# Shaping a minibinder for a 2'-5' RNA ligase family protein

Our target was a 2'-5' RNA ligase family protein from Aminobacter.

Target sequence: MFRLHPAQSAQMATVADHTRRSHGLSGKPRDAGQLHVSLVGLHNGGEIDRTTVHDASAAAATVRVPAFELAFDRIASFHNRESKPLVLLCGKGADKVVELERRIIDALNRAGLRLRRRAGFVPHCTVLYADRLVPETPLDRPIVVPITEFHLLHRSASGRRRSFGHWPLLG

Starting binder: MDVELEVRRDGRERRYRLDVDDLFEAADAALRLSDDDEGQRVFALDDDGRVRRRYRVVRNPDPGLVYPYVPERE

Co-folded model of the target and the binder:
Amino acid sequence: MFRLHPAQSAQMATVADHTRRSHGLSGKPRDAGQLHVSLVGLHNGGEIDRTTVHDASAAAATVRVPAFELAFDRIASFHNRESKPLVLLCGKGADKVVELERRIIDALNRAGLRLRRRAGFVPHCTVLYADRLVPETPLDRPIVVPITEFHLLHRSASGRRRSFGHWPLLG
Amino acid sequence: MDVELEVRRDGRERRYRLDVDDLFEAADAALRLSDDDEGQRVFALDDDGRVRRRYRVVRNPDPGLVYPYVPERE
Repeated sequence: MFRLHPAQSAQMATVADHTRRSHGLSGKPRDAGQLHVSLVGLHNGGEIDRTTVHDASAAAATVRVPAFELAFDRIASFHNRESKPLVLLCGKGADKVVELERRIIDALNRAGLRLRRRAGFVPHCTVLYADRLVPETPLDRPIVVPITEFHLLHRSASGRRRSFGHWPLLG
Repeated sequence: MDVELEVRRDGRERRYRLDVDDLFEAADAALRLSDDDEGQRVFALDDDGRVRRRYRVVRNPDPGLVYPYVPERE
């Protein structure tokens, strides 16, 4: 997971609110502080044990990927029959996010976690849970985010997501 | 939202309880944990932990959509 700085989160929230008004969407915008880009989380169906956290943390520390910029350059809808999340999609730097996800999964799997790399992984930031589709639309100006670290999350027995560490990218 | 995943992993049915932002996140988690490329089940739970809605992870039938696998209501 990448966390976003307040300035980029505010820009994304502004784009989301403009899009909501332009299209008459009835969904509630996500709080700017909740905006993030998901990569991968750890999961065990209950409390994650200390050995698994230790091994995953040691594996994460072996990931050596240069820092990069990620540009969100368009807004679109994901959808199924019941859900139409409004998302910001990535242009420049999207390939680096996909490579980073690969490196993290490979490191975790060398530590024995046995996660599949997801086919068709699409880096995105969900900004609104909408009730109607929005056609894919370029932003007037891309929102550029510096990616300098990543977080790993686990899901507790209560099901809540919690970060158990963060690791810097290379300088 | 509170969900339960049912996946085949190492040839066995396994269950995972999660808190997710949406059903697309639930589908992503199911795909990463499962032996199978699709067909995993997602159960949206109510406040009492009872199944409110049932979904199956399927290949998105709409060509040109950004997200190739989606949860569809059973």

Every structure and outcome here came from a computer prediction, and none was measured at the bench.

## The binder's helix and nearby loops

We begin with Y16F/R32Y/V70I, which was predicted to weaken binding greatly. Originally, binder Y16 lay against target H43 and N44, binder R32 formed a salt bridge with target E101, and binder V70 grazed the surface. The variant could not be placed reliably, so the starting design remained the current lead.

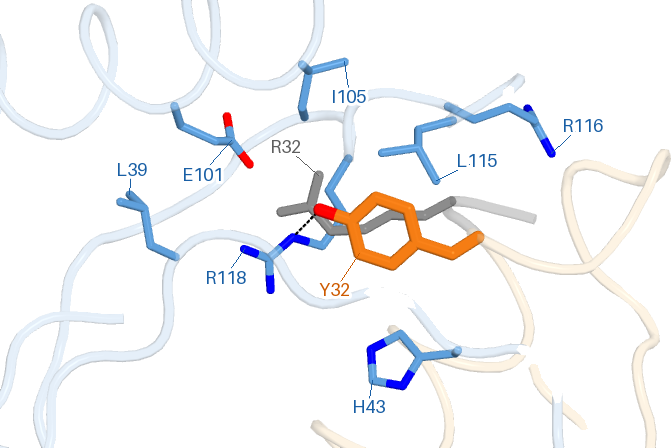
R32Y near target E101, I105 and R118, with the old side chain gray, the new one orange and target residues blue. The close-ups each come from a single predicted structure, whose polar contacts are dashed; the discussion ignores those that don't recur across predictions.

R32Y/Y67L/V70I was predicted to strengthen binding and became the current lead. Binder Y32 traded the salt bridge for a hydrogen bond to target E101, kept touching V40 and R118, and reached I105. Binder L67 stayed against target F78 and V122 but lost R118, while binder I70 remained peripheral. Tyrosine plausibly suited a partly greasy, partly polar site, though the three substitutions shared the credit.

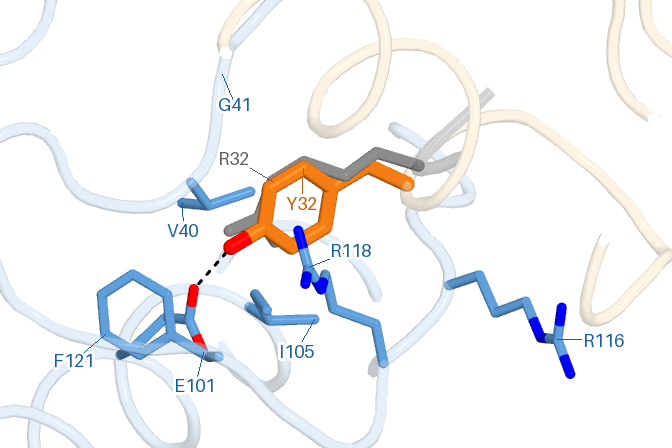
R32Y among target V40, E101, I105 and R118.

With E25T/Y69F, predicted binding weakened sharply, and no dependable complex emerged. Binder E25 had paired with target R161, whereas binder Y69 had no consistent partner, making the lost charge the likelier cause.

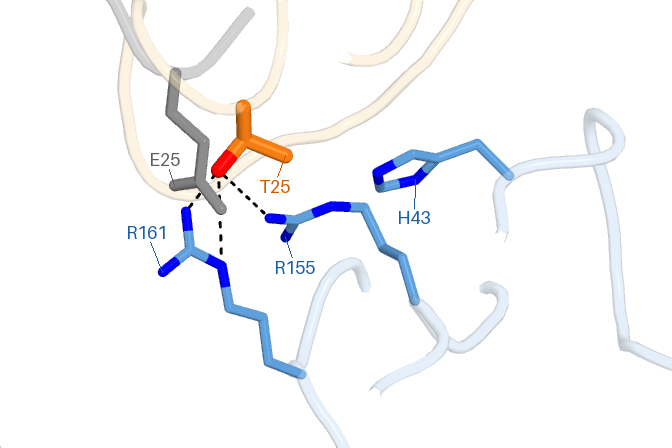
E25T beside target H43, R155 and R161.

D22V/L33Y/L67H was also expected to weaken binding severely. Binder D22 had hydrogen-bonded to target Y129, which a valine side chain cannot do. Binder L33 had rested on target H43, and binder L67 on target F78 and V122. With the variant's placement uncertain, no single culprit stood out.

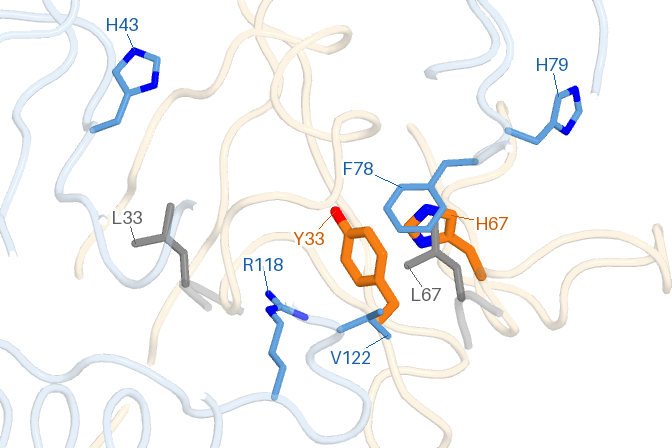
L67H and L33Y with target H43, F78 and V122.

Next came D21E/D37W/I70Y, with much weaker predicted binding. Binder E21 kept the salt bridges to target R30 and R161, but exchanged a backbone hydrogen bond to Y129 for a bond to H36. Binder W37 lost the salt bridge to target R116, which binder D35 picked up, and binder Y70 hardly reached the target. Neither new ring apparently found a useful surface.

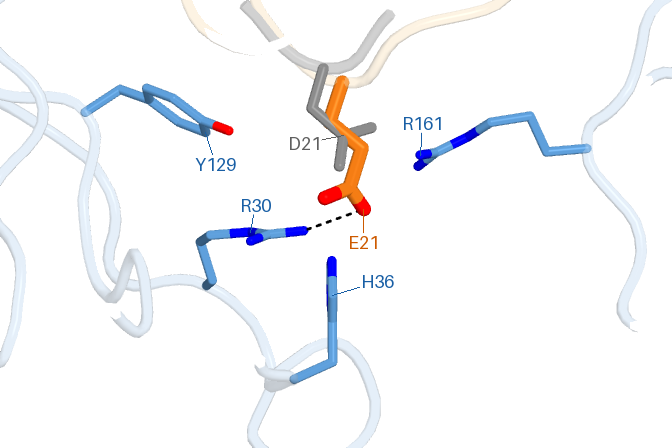
D21E among target R30, H36, Y129 and R161.

## The binder's second and fifth strands

Y16F alone strengthened modelled binding and was carried forward. Both rings lay against target H43, N44 and G45, so the hydroxyl seemed dispensable, and binder L18 gained a backbone hydrogen bond to target R155. Notice that this design differed from our first variant only by Y67L. In that background, leucine at 67 evidently made a large difference.

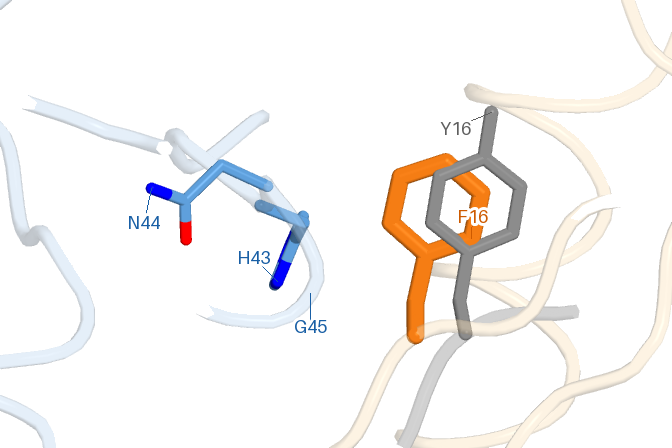
Y16F against target H43, N44 and G45.

D21H/E72D was predicted to weaken binding drastically, leaving no trustworthy arrangement. Binder D21 had formed salt bridges with target R30 and R161, and binder E72 with target R81. Removing one acid and shortening the other may have disrupted both sites.

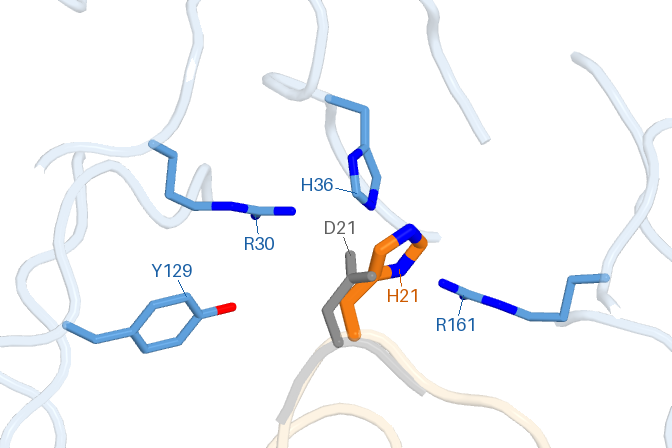
D21H, overlaid on the earlier design's pose, near target R30 and R161.

R17Y/V20F/E72K likewise weakened computed binding by a wide margin. Binder Y17 removed a positive charge near target R155 but lost a backbone hydrogen bond to it, while binder F20 settled against that arginine. Binder K72 gave up the contacts with target N80 and R81, perhaps through charge repulsion.

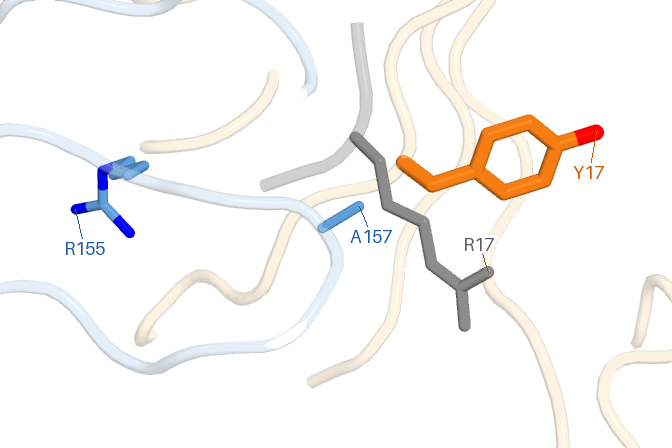
R17Y beside target R155 and A157.

For L18A/L65I, the prediction was stronger binding, and both substitutions joined the current lead. Binder A18 still touched target H43 but lost its backbone bond to R155, and binder I65 let go of target H79. Meanwhile, binder R17 gained a backbone-to-backbone hydrogen bond with target N44. The smaller alanine may have let the strand settle differently, although it was never tested alone.

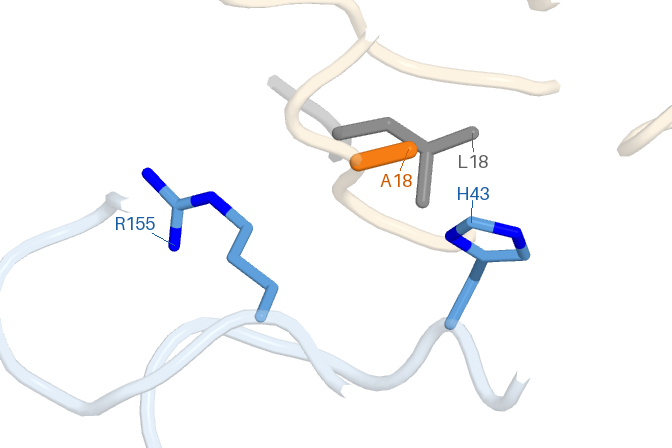
L18A near target H43 and R155.

A18L/E72V was expected to weaken binding. The restored leucine still met target H43, but the new backbone bond to target N44 disappeared. Binder V72 also lost hold of target N80 and R81, so either substitution could have been responsible.

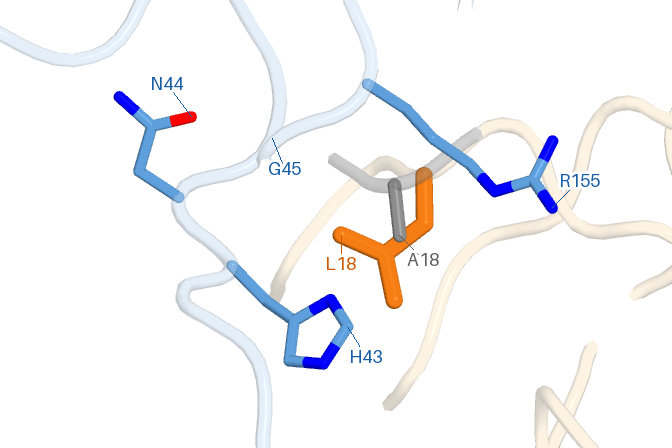
A18L with target H43, N44, G45 and R155.

## Loops and polar contacts around the interface

Predicted binding weakened with D10Y/L67V. Binder Y10 leaned on target R114 in place of a salt bridge. The shorter binder V67 kept target F78 but lost V122, and binder V66 slipped off target F78. Thinner hydrophobic packing offered a plausible explanation.

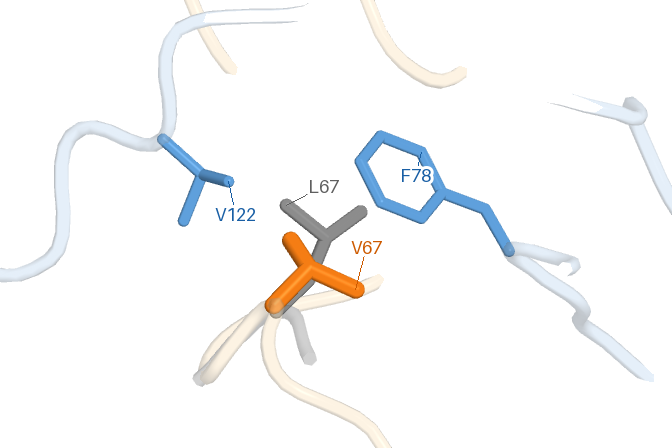
L67V beside target F78 and V122.

The single substitution Y55K was predicted to weaken binding greatly. Binder Y55 had both lain against target E82 and hydrogen-bonded to it. You might expect lysine to suit a glutamate, yet no reliable complex formed. The ring may have mattered for packing or for the binder's own fold.

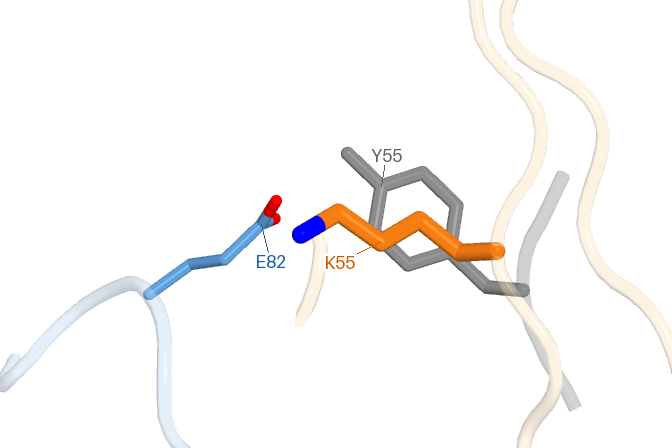
Y55K, overlaid on the earlier design's pose, near target E82.

D22N weakened modelled binding. Binder N22 still touched and hydrogen-bonded to target Y129, so the contacts did not explain the result. Perhaps the negative charge helped near this arginine-rich surface.

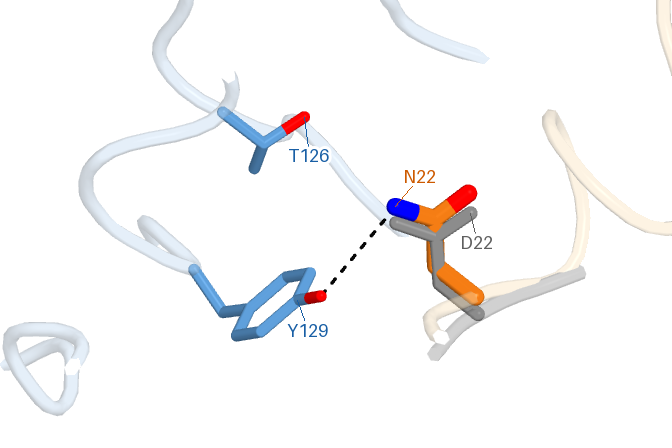
D22N beside target T126 and Y129.

R9A left predicted binding about the same and was not kept. Binder R9 had hydrogen-bonded to the backbone of target L113 and R114. Alanine made no lasting contact, suggesting those bonds added little.

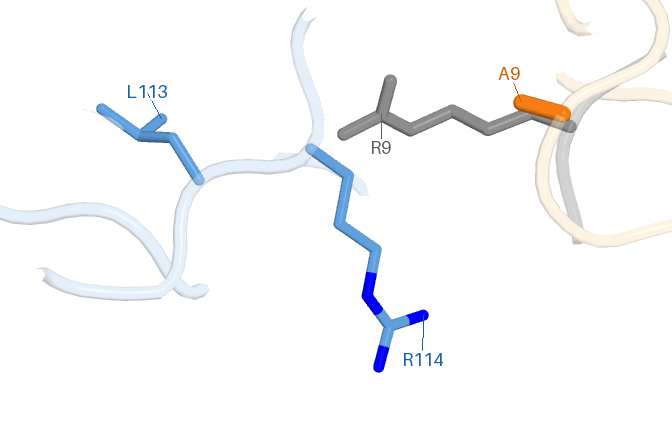
R9A near target L113 and R114.

D10N also made no appreciable difference to predicted binding, and the current lead stood. Binder N10 only brushed target R114, so the salt bridge seemed expendable. That pointed toward L67V as the cost in D10Y/L67V, without clearing the bulky tyrosine.

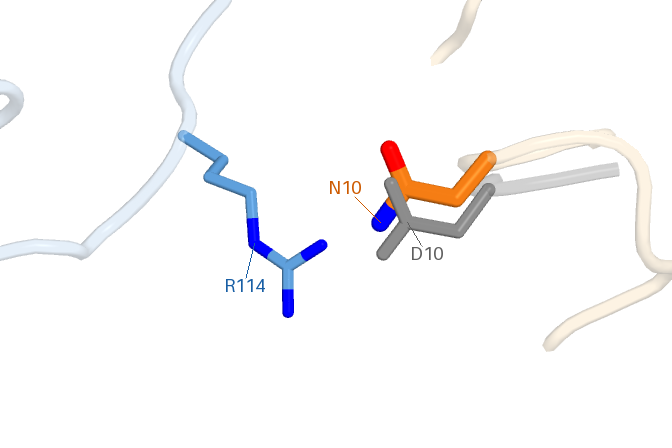
D10N beside target R114.

## The interface as a whole

The best design carried Y16F/L18A/R32Y/L65I/Y67L/V70I and was predicted to bind far more strongly than the start.

Final binder: MDVELEVRRDGRERRFRADVDDLFEAADAALYLSDDDEGQRVFALDDDGRVRRRYRVVRNPDPGIVLPYIPERE

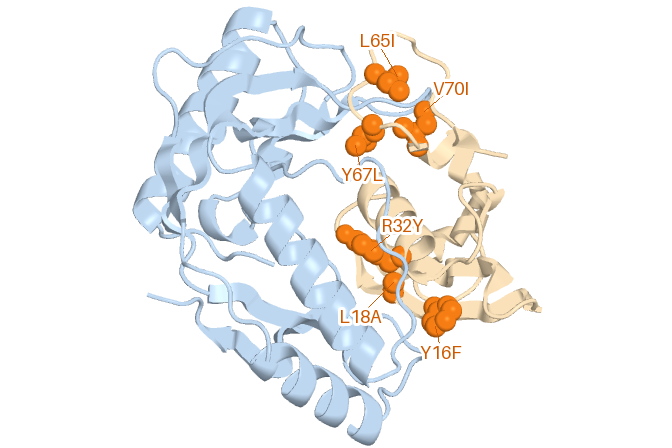
The final complex, with the target pale blue, the binder pale orange and side chains changed from the start as orange spheres.

So what did this target want from a binder? The clearest comparisons favored phenylalanine over tyrosine at binder position 16, aspartate over asparagine at 22, tyrosine over lysine at 55, and leucine over tyrosine at 67, facing target F78 and V122. On evidence from combined substitutions, the predictions also favored binder Y32 against target E101 and I105, a small residue at binder position 18, and the binder's acidic D21, E25, D37 and E72 near target arginines.

Binder positions 9 and 10 each tolerated losing their charge. Elsewhere, the predictions argued against removing those acids, shrinking binder L67, or putting lysine at 55 or 72.